A lysine on the target formed the landmark of this site, receiving hydrogen bonds from both the backbone and the side chains of the starting binder. The target was a PemK/MazF family toxin from a type II toxin-antitoxin system of Chryseobacterium, and the binder was a helical miniprotein of 72 residues.

Target sequence: MSFKRGQIIYHNFILPDKSESDLHPVIILSNESVTDICEMYVGLMITSSDRYAEDLFTFELEEKMILNNKLNKENRFVRLQLIAYFSCKTAQSDVKGTVKDIYMDLILDTQRERVFNEEI

Starting binder: MKKEIENLTPEQEKQEKEIVDLLSEVRKKVRKAKSPKYHSEYNKILALFVRSDYSEYDKIEKRLKKLLKKLS

The predicted pose of the binder on its target:
């Protein structure tokens, strides 16, 4: 199964205490070549918790940014530093929306500045 | 009961892309300027754009172009 940059899917995480696994929406960052060659994808976690709304590493996700949006409205916070990789073999195939390419460019540009670039 | 999604005019879609492209260009210049006040203004404009609808794009674009001019 191939995943495109900007697609939103749910994937299971094992929580740090290993008491349970939870489904979390994930916005796909990786291009199709990563899926086709490595059978994986790289993504960012989306959360509904507003505890992180003013966090420097949070990017607000708005409905105008998402094509065919099936996400619950409260899932609004992309956690730019919470990068994870996932096996495509365990991915759920139901796409919950696709972030428009111009906003993917903006998200990645913001991530680079806030997470990866050092202060000059 | 699904609402019909309002289609943007081709000009509104173009303006949206132009604003995103400007945000990227201005971000690079703000970084090079190493100035807290320009960084603060940039982040205010970004937050406004993220939360905006199309009726605000003219104001946002003007404000972003003003910042770009100050950085030139």
């Amino acid at each position: 199964m191939s995943f495109k940059r900007g697609q939103i899917i749910y994937h299971n995480f094992i929580l740090p205490d290993k008491s349970e696994s939870d489904l979390h929406p994930v916005i796909i960052l990786s291009n199709e070549s990563v899926t086709d060659i490595c059978e994986m994808y790289v993504g960012l976690m989306i959360t509904s918790s507003d505890r992180y709304a003013e966090d420097l590493f949070t990017f607000e996700l708005e409905e105008k940014m998402i094509l065919n949006n099936k996400l619950n409205k409260e899932n609004r916070f992309v956690r730019l530093q919470l990068i994870a990789y996932f096996s495509c073999k365990t991915a759920q195939s139901d796409v919950k929306g696709t972030v428009k390419d111009i906003y993917m460019d903006l998200i990645l540009d913001t991530q680079r500045e806030r997470v990866f670039n050092e202060e000059i | 009961m699904k609402k019909e999604i309002e289609n943007l005019t081709p000009e509104q879609e173009k303006q949206e892309k132009e604003i995103v492209d400007l945000l990227s260009e201005v971000r690079k210049k703000v970084r090079k300027a190493k100035s807290p006040k320009y960084h603060s203004e940039y982040n205010k404009i970004l937050a406004l754009f993220v939360r905006s609808d199309y009726s605000e794009y003219d104001k946002i674009e003007k404000r972003l172009k003003k910042l770009l001019k100050k950085l030139s």

All structures were predicted, and every outcome came from comparing modelled interfaces, not from measurement. Each variant was made by editing the binder in the best design so far.

R31D was predicted to diminish binding sharply. In the binder's first helix, R31 had formed a salt bridge with target E113, lain against N117 and I120, and hydrogen-bonded to the backbone of E118. The variant could not be placed reliably on the target. Aspartate probably lacked the reach for those contacts and brought a negative charge to an already acidic patch.

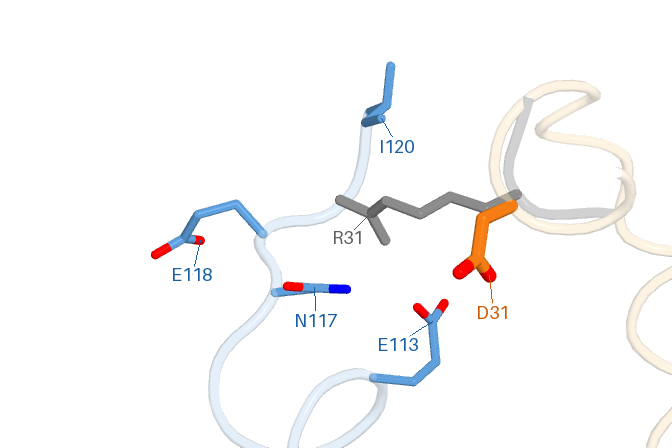
R31D laid onto the earlier design's pose, with the old side chain in gray, the new one in orange, and target E113, N117, E118 and I120 in blue. Dashes in these pictures mark polar contacts in a single prediction; the discussion ignores those that don't recur across predictions.

E16K underperformed badly in silico. Binder E16, earlier in the same helix, had paired with target K100, rested against I102 and Y103, and hydrogen-bonded to Y103. No dependable pose emerged with lysine, which plausibly turned the attraction to K100 into repulsion.

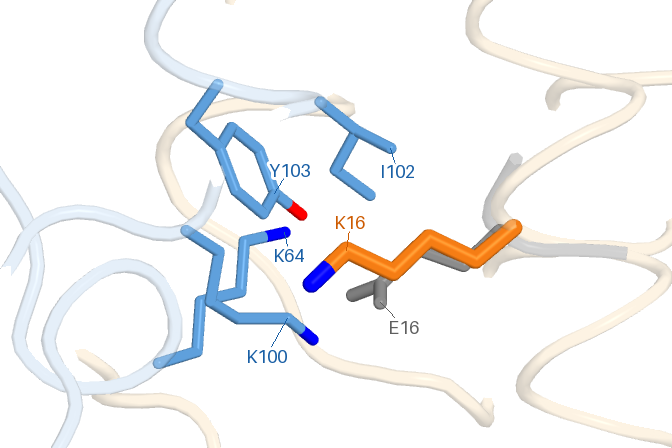
E16K laid onto the earlier design's pose, beside target K64, K100, I102 and Y103.

R31K/L46A brought a large predicted loss, and the binder's placement became uncertain. Lysine kept the charge suited to target E113 but lacked arginine's broad, hydrogen-bonding guanidinium group. In the binder's second helix, alanine shortened a side chain that had touched target L106. Either edit, or both, could have been responsible.

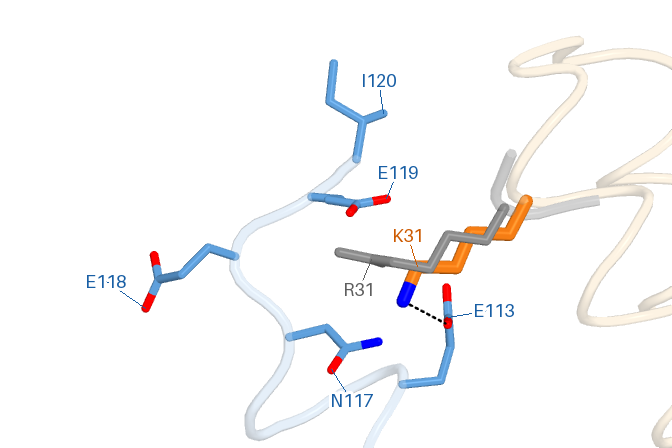
R31K with target E113, N117, E118, E119 and I120.

With K17Y/R27D, predicted binding was greatly reduced. Binder Y17 lay against target I102, as the lysine had. Binder R27 had stretched across target D109, T110 and E113, forming a salt bridge with D109 and a hydrogen bond with T110, although it sat near the like charge of R114. Aspartate paired with R114 and still touched E113, but gave up D109 and T110.

Elsewhere, binder V20, S24 and R31 gained contacts, while binder L46 left target L106 and binder S52 lost a hydrogen bond to target K64. The new salt bridge may have been a poor trade for the arginine's network, though the tyrosine's share was not separated.

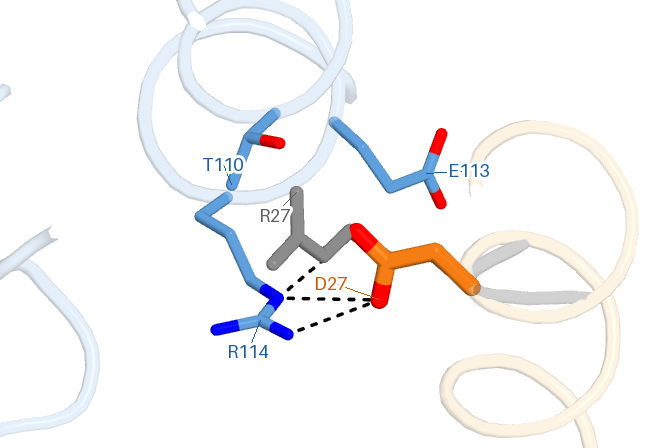
R27D with the old binder laid onto the new pose, showing target T110, E113 and R114.

E16F was predicted to bind far worse. An aromatic ring might have suited target I102 and Y103, but it could provide neither the salt bridge to K100 nor the hydrogen bond to Y103, and the modelled complex was unreliable. Together with E16K, this suggested that the position depended on its polar contacts.

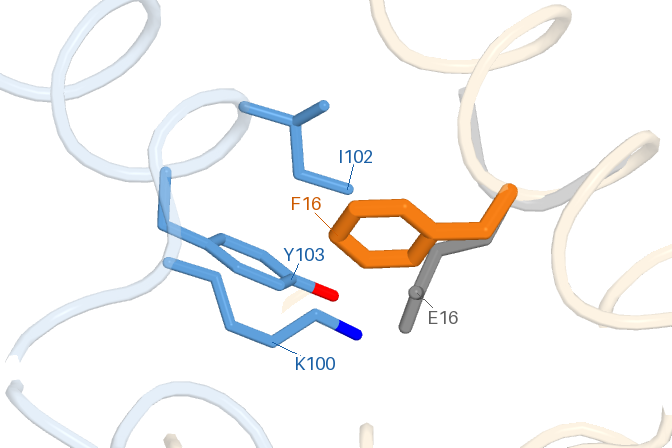
E16F laid onto the earlier design's pose, near target K100, I102 and Y103.

V50T produced a steep predicted loss. From the binder's second helix, V50 had nestled against target F59, E60 and M65, whereas threonine retained only M65. The two side chains are nearly the same shape, so the likely cost was putting a hydroxyl in place of a methyl group against a largely nonpolar patch.

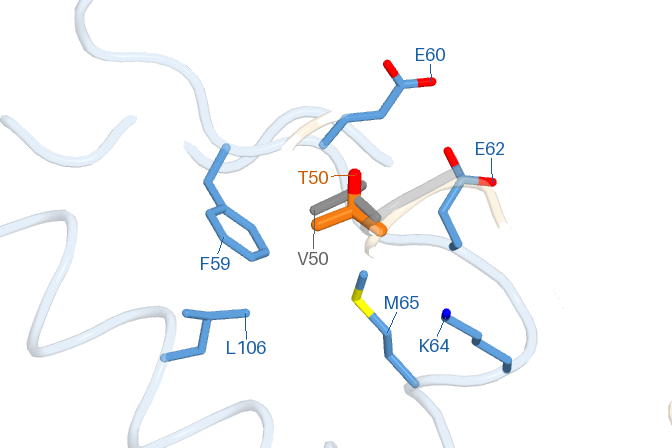
V50T among target F59, E60, E62, K64, M65 and L106.

S24D/Y57W also underperformed by a wide margin in silico. Binder S24 had only grazed target D109, and Y57, in the binder's third helix, had hydrogen-bonded to target K64, the landmark lysine. Aspartate may have repelled D109, and tryptophan lacked the tyrosine hydroxyl. With paired edits and no trustworthy pose, these explanations could not be told apart.

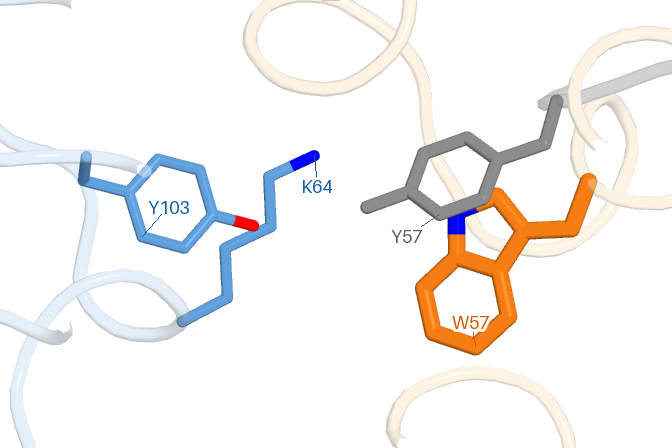
Y57W beside target K64 and Y103.

R27K was predicted to diminish binding severely. Although the positive charge was conserved, the binder found no well-defined position on the target. Arginine's longer reach and extra hydrogen-bond donors were presumably what had let it engage target D109 and T110 together.

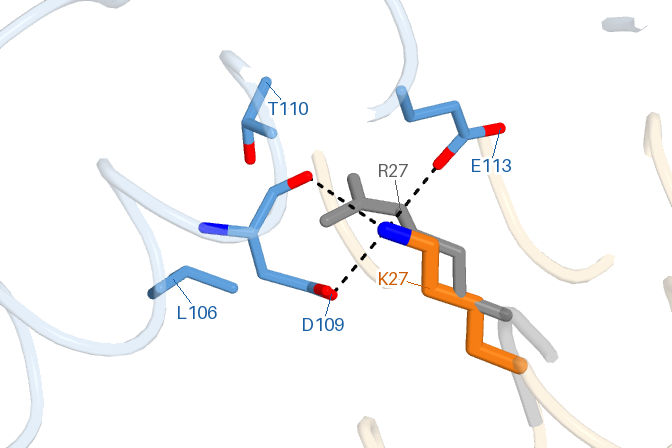
R27K with target L106, D109, T110 and E113.

I5A/N43D was predicted to boost binding and replaced the starting binder as the best design so far. In the binder's N-terminal loop, I5 had made no consistent contact, but alanine settled against target K64 and L67, and neighbouring binder E6 also reached L67. The smaller side chain may have let the loop approach more closely. In the second helix, binder N43 had merely brushed target R114, whereas aspartate formed a salt bridge with it. Both edits were carried forward, and neither could be credited alone.

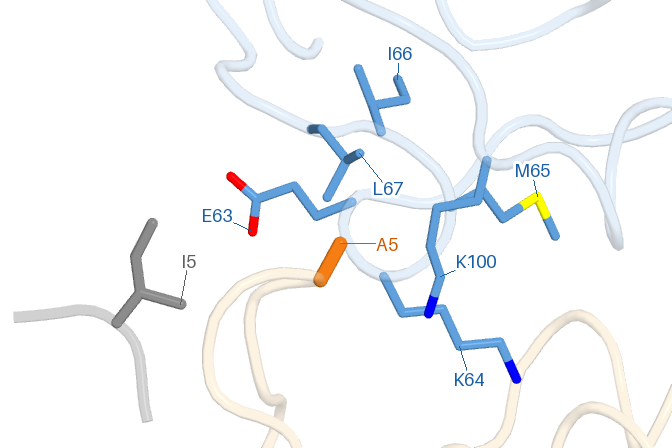
I5A with the old binder laid onto the new pose, showing target E63, K64, M65, I66, L67 and K100.

R27K, repeated on this new background, again gave a large predicted loss. This time the contacts could be read. Lysine hydrogen-bonded to the backbone of target D109 and touched E113, but lost the salt bridge to D109 and the hydrogen bond to T110, and lay near the positive charge of target R112. This supported the inference that the shape of the charged group mattered here, beyond its sign.

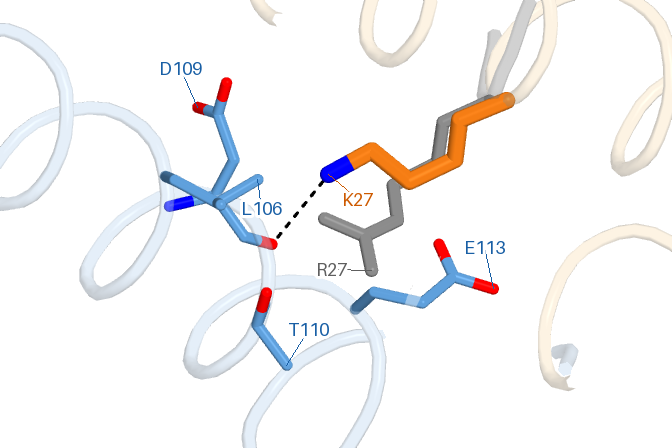
R27K shown against target L106, D109, T110 and E113.

V50I left predicted binding essentially unchanged and was not kept. Isoleucine held on to target F59 and M65 while losing E60. Since threonine had lost F59 as well, a nonpolar side chain spanning F59 and M65 seemed to matter more than the contact with E60.

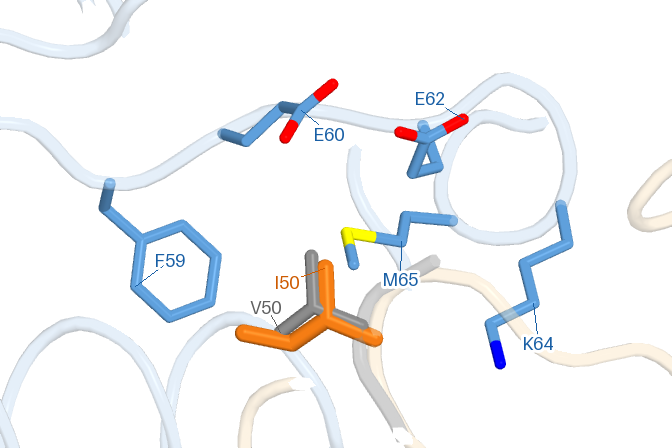
V50I among target F59, E60, E62, K64 and M65.

S24I outperformed the best design so far in silico and was carried forward with I5A/N43D. Where serine had scarcely reached target D109, isoleucine lay across D105, L106 and D109. It probably extended the nonpolar face formed by binder V20 and L23, covering the target leucine and the carbon portions of the aspartates. The salt bridge between binder D43 and target R114 disappeared, so the predicted gain did not require that pairing.

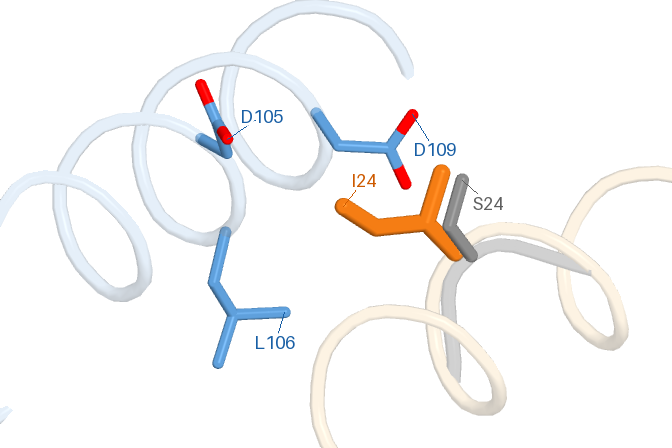
S24I with target D105, L106 and D109.

I24H/V50H was predicted to bind much worse, and no convincing arrangement of the complex emerged. Binder I24 had covered the patch around target L106, and binder V50 had met target F59, E60 and M65. A flat, polar imidazole may have fitted poorly in place of either aliphatic side chain, but the individual effects were unresolved.

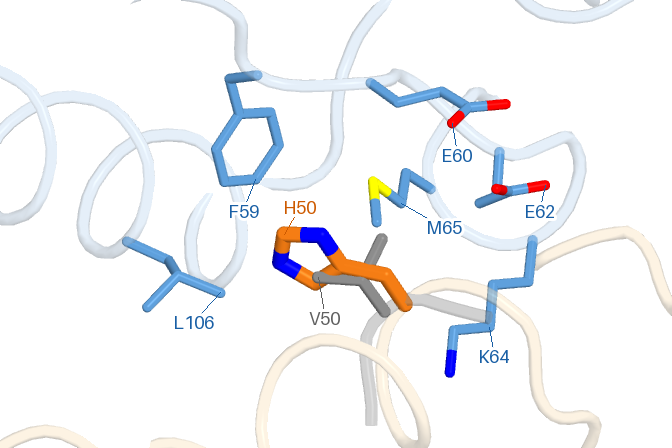
V50H among target F59, E60, E62, K64, M65 and L106.

S52M performed about the same in silico and was not adopted. In the loop after the binder's second helix, S52 had hydrogen-bonded to target K64 through both its backbone and its hydroxyl. Methionine preserved only the backbone bond, which suggested that the hydroxyl was dispensable.

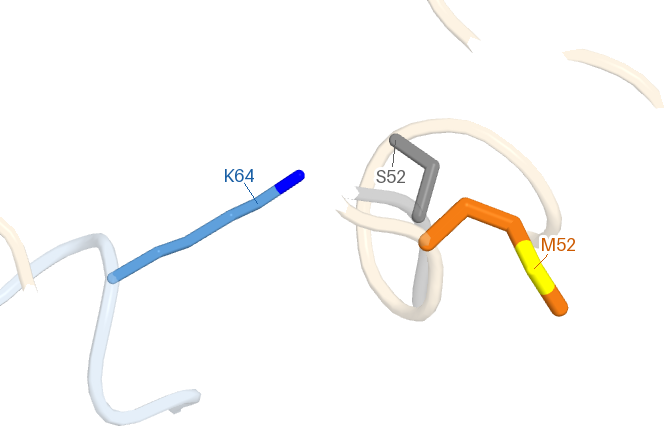
S52M beside target K64.

With E16Q/L46K, predicted binding was reduced. Glutamine kept the contact with target I102 and the hydrogen bond to Y103, but lost the salt bridge to K100 and the packing against Y103. Binder K46 still touched target L106 and added a hydrogen bond to T110, while binder L23 lost its contact with L106.

The N-terminal loop also changed its contacts. Binder K3 and A5 let go of target K64, whereas binder E6 gained a backbone hydrogen bond with it, a salt bridge with target K100 and a hydrogen bond to Y103. This compensation, or glutamine's retained hydrogen bond, might explain a milder loss than with E16K or E16F, although the contribution of L46K remained unknown.

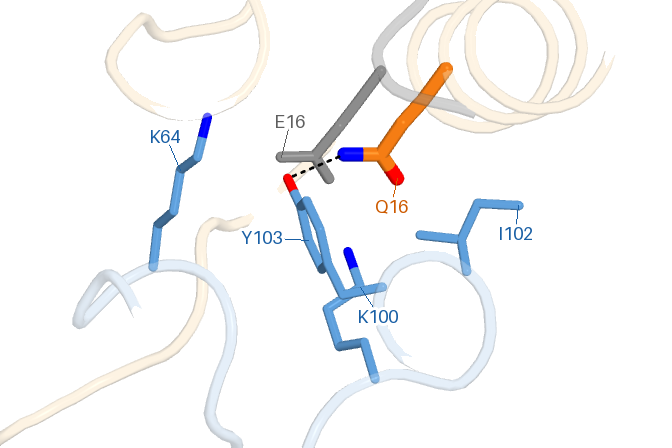
E16Q with target K64, K100, I102 and Y103.

R27F/K28E led to a large predicted loss. Phenylalanine lay against target T110, E113 and R114 but could not reproduce the arginine's polar bonds to D109 and T110. Binder position 28 stayed peripheral, exchanging a glancing contact with target R112 for one with E113. Binder D43 regained its salt bridge to target R114, while binder K3 and R31 lost their hydrogen bonds to the target backbone. Removal of the arginine was the likelier cause, given R27K, but the added negative charge may have contributed.

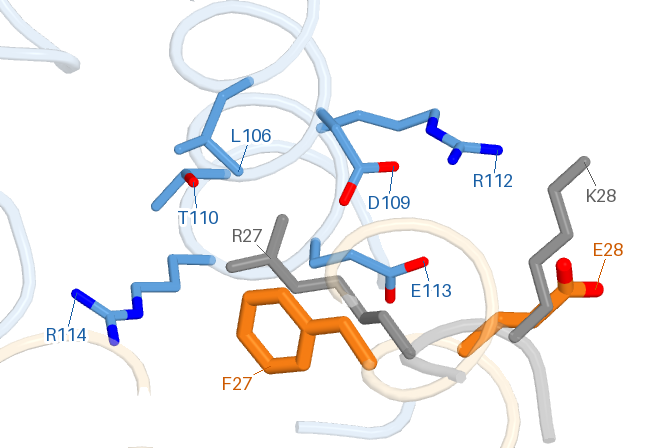
R27F/K28E with target L106, D109, T110, R112, E113 and R114.

The best design overall carried I5A/S24I/N43D. It was predicted to bind far better than the starting binder, and its interface was modelled with confidence.

Final binder: MKKEAENLTPEQEKQEKEIVDLLIEVRKKVRKAKSPKYHSEYDKILALFVRSDYSEYDKIEKRLKKLLKKLS

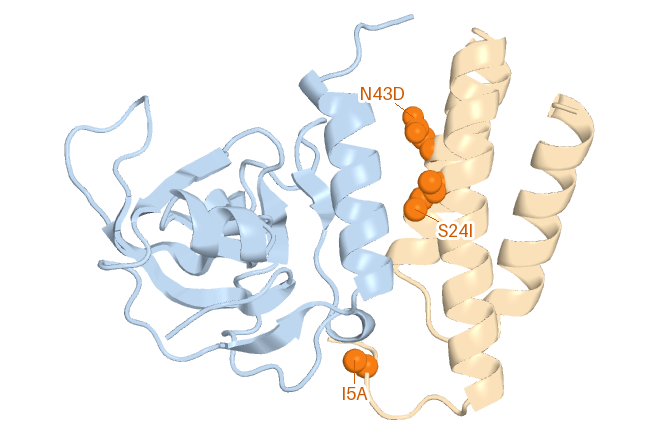
The whole final complex, with the target in pale blue, the binder in pale orange, and the side chains that differ from the start as orange spheres.

The predictions favored a binder whose first helix matched the target's charges along its length: glutamate at 16 for target K100 and Y103, arginine at 27 for target D109 and T110, and arginine at 31 for target E113 and the E118 backbone. Between positions 16 and 27 they favored nonpolar cover for target I102 and L106, with isoleucine at 24 the only edit to give a predicted gain on its own. Binder L46 and F49 added to that cover, and position 50 suited valine or isoleucine against target F59 and M65.

Target K64 was held largely through the binder's backbone, leaving some freedom in the side chain at 52. Alanine at 5 and aspartate at 43 were supported only as a pair. The predictions argued against reversing the charge at binder positions 16 or 31, trading the polar contacts at 16 for an aromatic ring, putting a polar group at 50, and replacing the arginine at 27, even with lysine.